Side-chain swaps in a nanobody against an AsnC family regulator

The target, an AsnC family transcriptional regulator from Alphaproteobacteria, has this sequence: MRCVFINIRCKPGQSYRVAEAIALREIHSELYSTSGPFDLLLKLYIPEGEDIGKFINDNLLDIDGIERTETTLTFKAF

The starting binder is a 122-residue nanobody: EVQLQASGGGLVQAGGSLRLSCAASGSVSNFILWAWYRQSPGKERELVAKSQNGRKTYADSVKGRFTISNDAAKNTVDLQMNSLKPEDTAVYYCNAWEDLNPGNVFDFEEVWGQGTQVTVSS

A model of the two together, with the target as the first chain:
Amino acid sequence: MRCVFINIRCKPGQSYRVAEAIALREIHSELYSTSGPFDLLLKLYIPEGEDIGKFINDNLLDIDGIERTETTLTFKAF
Amino acid sequence: EVQLQASGGGLVQAGGSLRLSCAASGSVSNFILWAWYRQSPGKERELVAKSQNGRKTYADSVKGRFTISNDAAKNTVDLQMNSLKPEDTAVYYCNAWEDLNPGNVFDFEEVWGQGTQVTVSS
């Protein structure tokens, strides 16, 4: 499993709806509300060999209320 | 930042056809998801057609009549609408998700076009 972090900016008033929609997706993840320019931080576990961009597209981008995602790749856990 | 401009709406008789186009200021090859939505007065905006990761999805009410595509030569995202019905009357909006940094960091941003009116008379 590869771990990535995804910052999610939601449309005004949509953060709880988006969080609920992500929880229903049955993907291996952890989700937090955050301060700053983004509303949610998603820690996402992606199967080895999976296309990261395709995985994000398939699981997140059709959720109503998301307006931007920004991914932080990781290379090593300590 | 990409801007989208929808066009091709108008008045058409039931059974007729229209082709909507959504012109993009950036390359449509950078879109990883593109879609058309519509909204009738007093109703919520609904998905009409979507293209995502090589898969096309259509609302049940338009299957077999509408086709979503892009046109790299014209740099547009299109919706071909055939066998139009009065219930297809709505403002149609194009939508896309752009890969802001292709081949790199997976930064995706949603963009909307302004709507174009489609009116189907009986």
């Amino acid at each position: 499993m590869r771990c990535v972090f995804i910052n999610i900016r939601c449309k005004p008033g949509q953060s709880y709806r988006v969080a609920e929609a992500i929880a229903l997706r049955e993907i291996h993840s952890e989700l937090y509300s955050t301060s700053g320019p983004f509303d949610l931080l998603l820690k996402l576990y992606i199967p080895e060999g999976e296309d990261i961009g395709k995985f994000i597209n398939d699981n997140l981008l059709d959720i109503d209320g998301i307006e931007r995602t920004e991914t932080t790749l990781t290379f090593k856990a300590f | 930042e990409v801007q989208l401009q929808a066009s091709g709406g108008g008045l058409v008789q039931a059974g007729g056809s229209l082709r909507l186009s959504c012109a993009a200021s950036g390359s449509v090859s950078n879109f990883i998801l593109w879609a058309w939505y519509r909204q009738s007065p007093g109703k919520e905006r609904e998905l009409v057609a979507k293209s995502q990761n090589g898969r096309k999805t259509y609302a049940d009410s338009v299957k077999g009549r509408f086709t979503i595509s892009n046109d790299a030569a014209k740099n547009t995202v299109d919706l071909q609408m055939n066998s139009l019905k009065p219930e297809d009357t709505a403002v149609y909006y194009c939508n896309a998700w752009e890969d802001l940094n292709p081949g790199n960091v997976f930064d995706f941003e949603e963009v909307w076009g302004q709507g174009t009116q489609v009116t189907v008379s009986s």

All structures and binding effects here are computed predictions, with no experimental measurement behind them. Residues are numbered sequentially along each chain, not by an antibody scheme.

The site spans a target helix running through Ile52 to Asp58, a loop bearing Leu61, and a strand from Glu67 to Thr71. The binder's CDR1 and CDR2 loops meet the helix, while CDR3 lies along the strand. The starting design is the first running best.

The first variant combines L33T, F106L and F108Y. Binder Leu33 rests on target Leu61, Phe106 on target Ile52, Gly53 and Leu73, and Phe108 on target Gly53, Ile56 and Leu61. With these swaps, the binder is predicted to bind much less strongly. No reliable pose emerges, so the loss cannot be traced to any one swap.

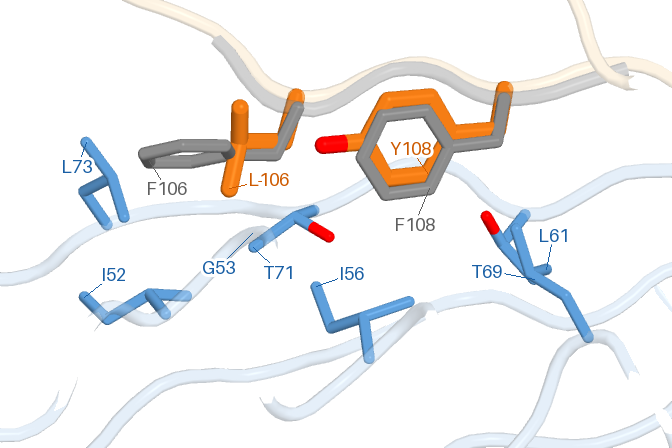
F106L and F108Y near target Ile52, Ile56, Leu61 and Leu73, with old side chains gray, new ones orange and target residues blue. Throughout, dashed lines are the polar contacts of just the one model drawn; the text goes by what most predictions agree on, which may be fewer bonds.

Next come L33E, R55K and F106Q. Besides changing Leu33 and Phe106, they replace binder Arg55, which forms a salt bridge with target Asp58. The trio likely makes a far looser binder than the running best. The pose is uncertain, but putting polar groups against hydrophobic surface is a plausible cost.

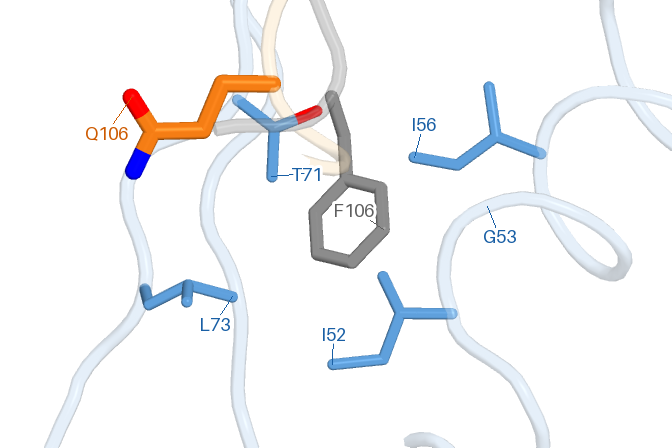
F106Q beside target Ile52, Gly53, Ile56 and Leu73.

F108S and E110F replace the binder ring over target Ile56 and Leu61, and a glutamate that pairs with target Lys11. All told, this variant is predicted to bind far more weakly. The model cannot place it confidently; serine may leave the hydrophobic patch uncovered, though either swap could contribute.

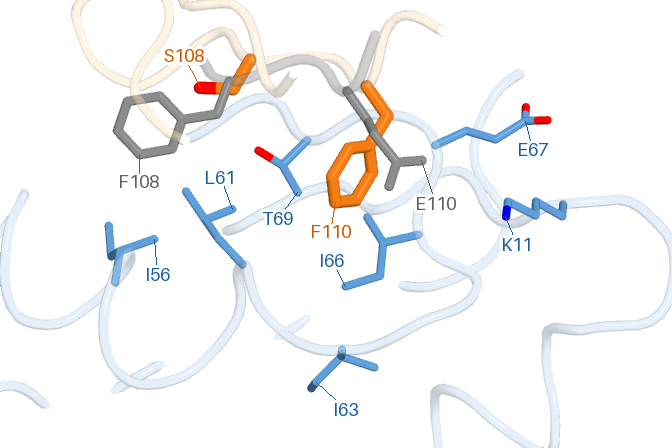
F108S and E110F with target Lys11, Ile56, Leu61 and Glu67.

L33S, F106T and E109N change the same leucine and phenylalanine as before, plus binder Glu109, which pairs with target Arg9. The modelled interaction suffers. Again there is no dependable pose, though small polar residues would probably cover less of the target's nonpolar surface.

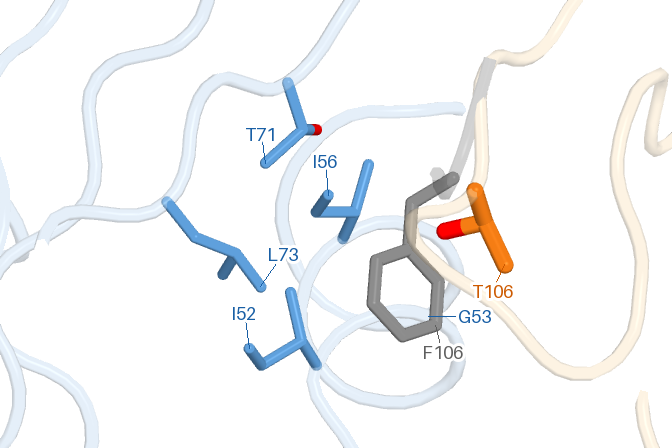
F106T near target Ile52, Gly53, Thr71 and Leu73.

I32L alters a binder residue that leans on target Asn57 and Leu61 and hydrogen-bonds to that asparagine through its backbone. With this swap alone, the binder is expected to bind less strongly. No firm pose shows why. Leucine is as large as isoleucine but branches farther from the backbone, so shape may matter here.

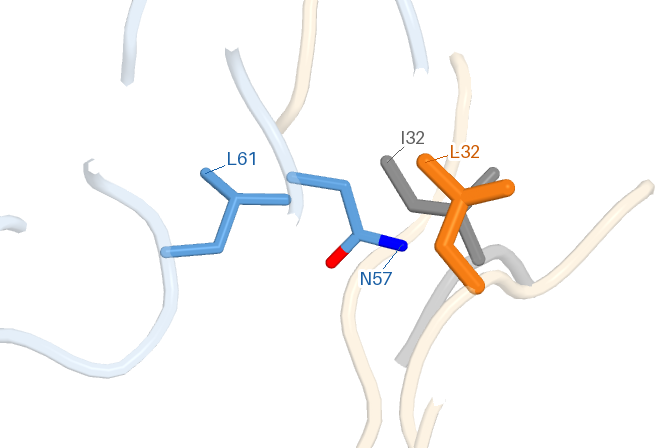
I32L beside target Asn57 and Leu61.

I32V and F108Y change two binder residues that both touch target Leu61. The pair likely leaves the binder about as tight as the running best, which stays in place. Val32 keeps its backbone hydrogen bond but loses its packing. Tyr108 still covers target Ile56 and Leu61, suggesting that the ring can carry a hydroxyl.

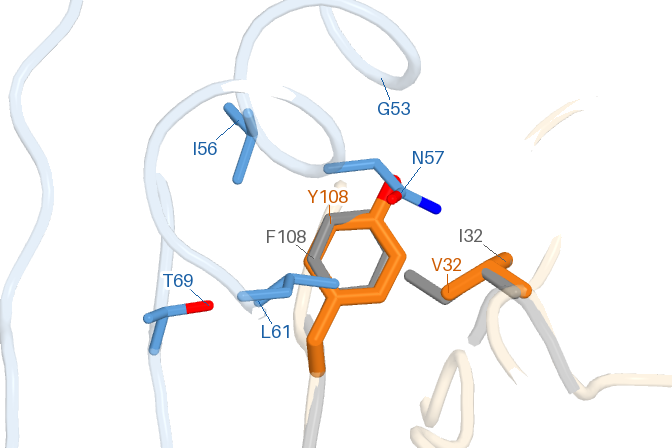
I32V and F108Y with target Ile56, Asn57, Leu61 and Thr69.

L33T, N53L and E109H remove the binder leucine on target Leu61, an asparagine that hydrogen-bonds to target Lys54, Asn57 and Asp58, and the glutamate paired with target Arg9. Overall, the variant is computed to bind much more weakly. Its pose is unresolved, but leucine's side chain cannot reproduce those hydrogen bonds, which may be part of the cost.

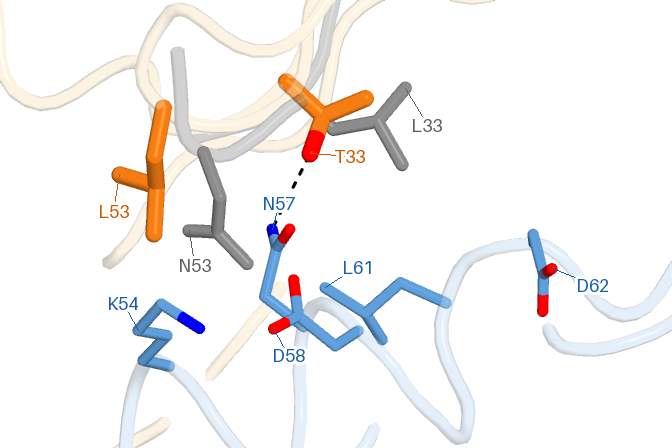
N53L and L33T near target Lys54, Asn57, Asp58 and Leu61.

I32V now comes with E110N. Binder Ile32 touches target Asn57 and Leu61, while Glu110 pairs with target Lys11 and bonds backbone to backbone with target Glu67. The predicted interaction benefits, and this becomes the running best. Val32 rests on target Asn57, Asn110 keeps the backbone bond without the salt bridge, and binder Glu109 switches from target Arg9 to Arg68. Removing a negative charge beside target Glu67 may help, although neither swap is tested alone.

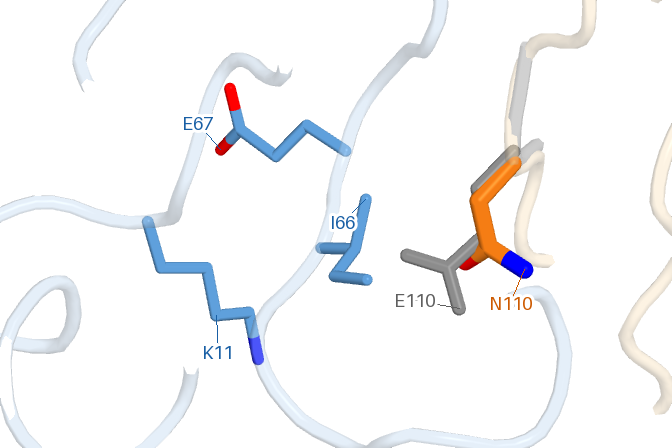
E110N with target Lys11, Ile66 and Glu67.

W97T and D107I follow. Binder Trp97 spreads over target Leu61, Ile66 and Glu67, and Asp107 hydrogen-bonds to the backbone of target Thr71 while lying near target Glu70. Edited this way, the binder is predicted to bind less strongly. Thr97 only grazes target Leu61, and Ile107 rests on target Arg68 and Glu70 without the hydrogen bond. The lost contacts probably outweigh any relief of charge repulsion.

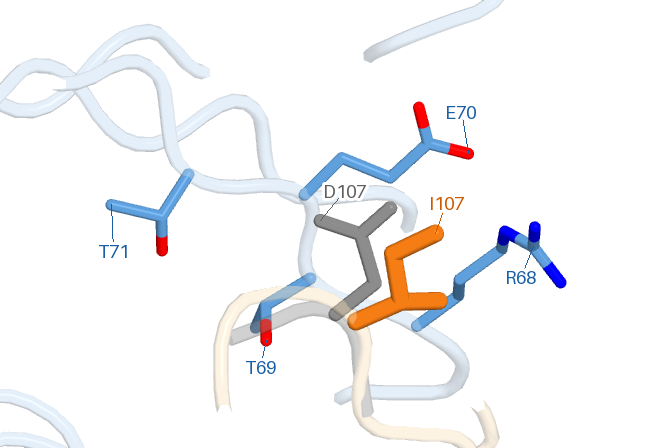
D107I beside target Arg68, Glu70 and Thr71.

F106Y adds a hydroxyl to the binder ring lying on target Ile52, Gly53 and Leu73. It likely makes a tighter binder, and is carried into the running best. Tyr106 retains those contacts and also packs against target Thr71, while binder Glu109 regains target Arg9. The benefit plausibly comes from extending the ring's coverage, as no hydrogen bond from the hydroxyl appears.

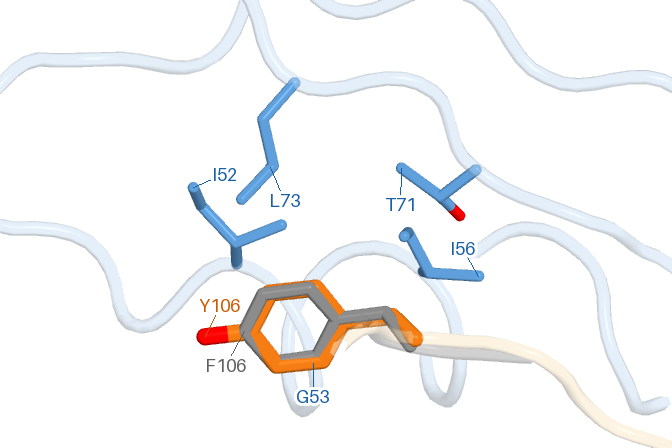
F106Y among target Ile52, Gly53, Thr71 and Leu73.

F108V shrinks the binder side chain covering target Ile56 and Leu61. All told, the variant is expected to bind far more weakly. Val108 keeps the backbone bond to target Thr69 and still touches target Leu61, but no longer reaches target Ile56. Hydrophobicity alone seems insufficient here without the reach of a ring.

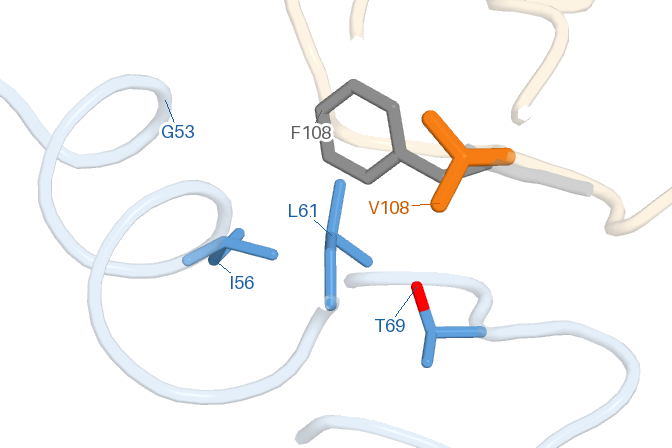
F108V with target Ile56, Leu61 and Thr69.

N53S, K56L and F108Y arrive together. Binder Asn53 hydrogen-bonds to the target helix, Lys56 has no lasting contact, and Phe108 covers target Ile56 and Leu61. The computed interaction benefits, and all three swaps join the running best. Ser53 still bonds to target Asn57 and Asp58, Leu56 stays clear of the target, and Tyr108 matches the old ring's contacts. These contacts do not explain the gain.

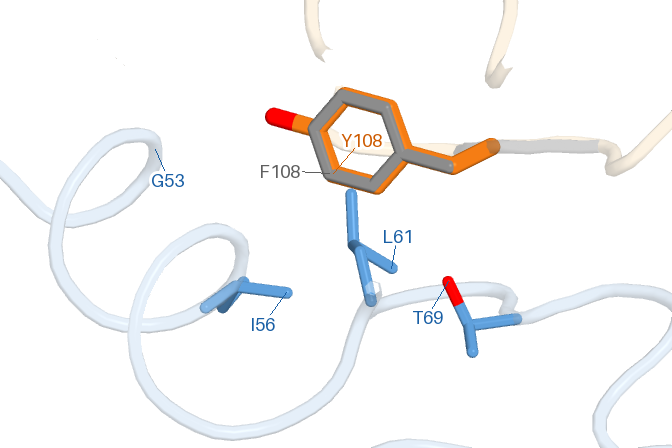
F108Y near target Ile56, Leu61 and Thr69.

L100F enlarges a binder residue that just brushes target Arg68. With it, the binder is predicted to bind less strongly. Phe100 packs against target Arg68 and Glu70, while binder Val32 loses its packing on target Asn57. A bulky ring may suit this charged surface poorly, despite the added contact.

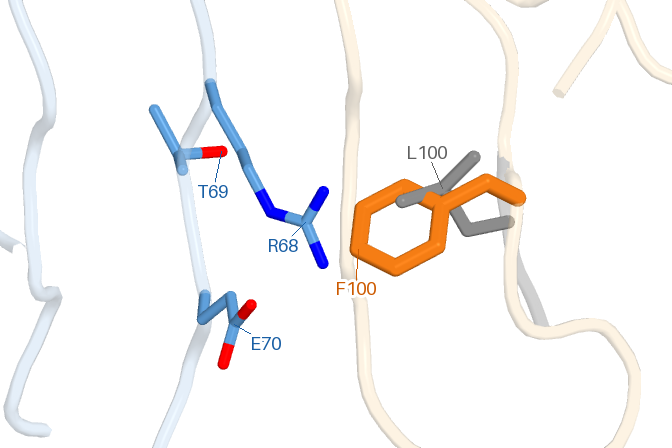
L100F beside target Arg68, Thr69 and Glu70.

K50S and R55Y remove two binder salt bridges, from Lys50 to target Asp62 and from Arg55 to target Asp58. Together they likely make a far looser binder. Neither replacement holds a steady contact, and binder Leu33 slips off target Leu61 and Asp62. The charges may help seat the neighbouring CDR1 loop.

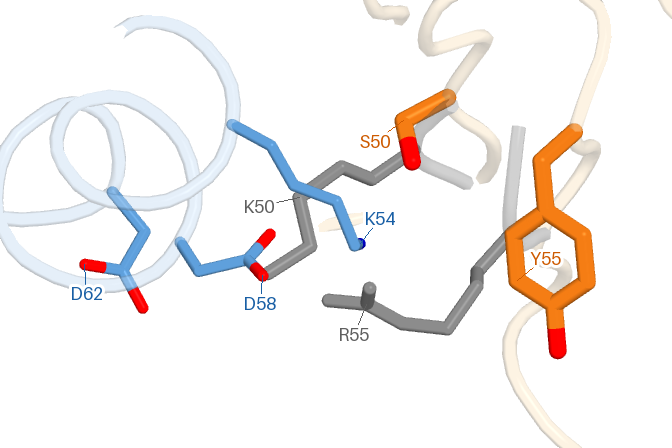
K50S and R55Y with target Lys54, Asp58 and Asp62.

S53D, L100A and D107T replace the binder serine bonded to target Asn57 and Asp58, the leucine near target Arg68, and the aspartate bonded to target Thr71. Taken together, the variant is modelled to bind much more weakly. Asp53 pairs with target Lys54 but loses the serine's hydrogen bonds and sits near target Asp58. Ala100 makes no steady contact, and Thr107 only skims the strand. Repulsion and lost hydrogen bonds may both contribute.

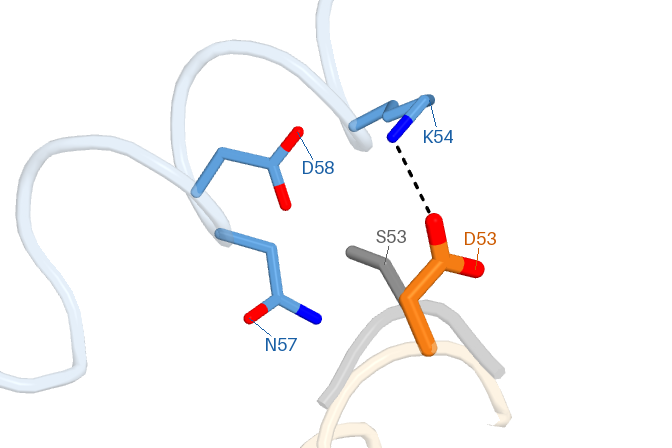
S53D near target Lys54, Asn57 and Asp58.

R55Q neutralizes the binder arginine that pairs with target Asp58 and lies close to target Lys54. The predicted interaction is essentially unaffected, so the running best stands. Gln55 makes no lasting contact. Attraction and repulsion may have roughly cancelled here, which suggests that the earlier K50S and R55Y loss owed more to losing Lys50 or introducing tyrosine.

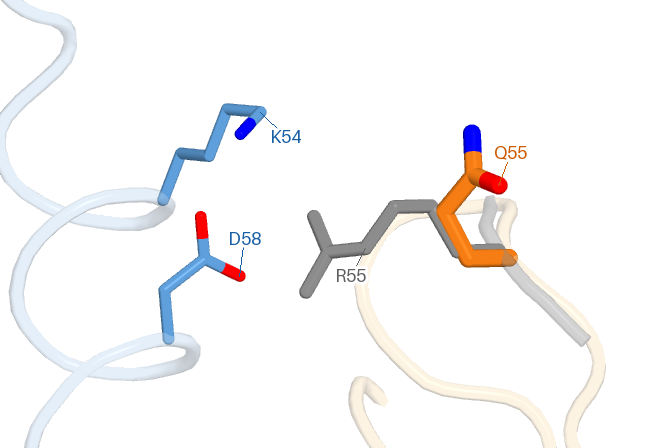
R55Q beside target Lys54 and Asp58.

The overall best carries I32V, N53S, K56L, F106Y, F108Y and E110N. It has a confidently modelled interface and is predicted to bind far better than the start.

Its sequence is: EVQLQASGGGLVQAGGSLRLSCAASGSVSNFVLWAWYRQSPGKERELVAKSQSGRLTYADSVKGRFTISNDAAKNTVDLQMNSLKPEDTAVYYCNAWEDLNPGNVYDYENVWGQGTQVTVSS

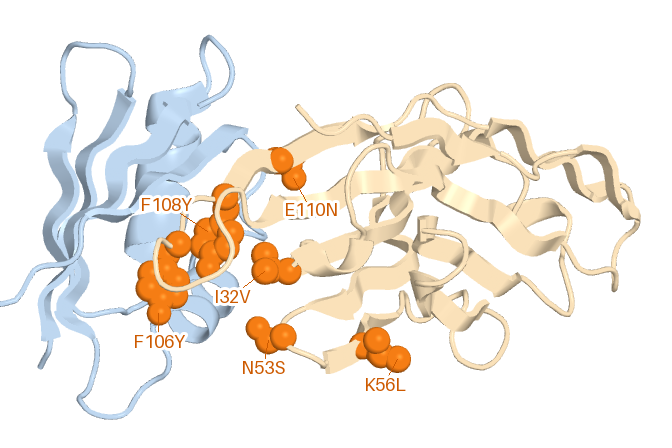
The whole final complex, with the target pale blue, the binder pale orange and the side chains that differ from the start as orange spheres.

The predictions favor aromatic rings at binder positions 106 and 108, covering target Ile52, Gly53, Ile56, Leu61 and Leu73. Tyrosine is preferred at 106, and either tyrosine or phenylalanine serves at 108. Backbone bonds from binder positions 106, 108 and 110 hold CDR3 along the target strand, with neutral asparagine suiting 110. Against the helix, the favored residues are valine or isoleucine at 32 and a small, neutral hydrogen-bonding side chain at 53.

The predictions also favor keeping binder Leu33 and Trp97 on target Leu61, Lys50 opposite target Asp62, Asp107 by target Thr71, and Glu109 near target Arg9 and Arg68, although these were only changed alongside other positions. The salt bridge from binder Arg55 appears dispensable. The changes to avoid are smaller side chains at 106 or 108, leucine at 32, phenylalanine at 100, and probably a negative charge facing target Asp58.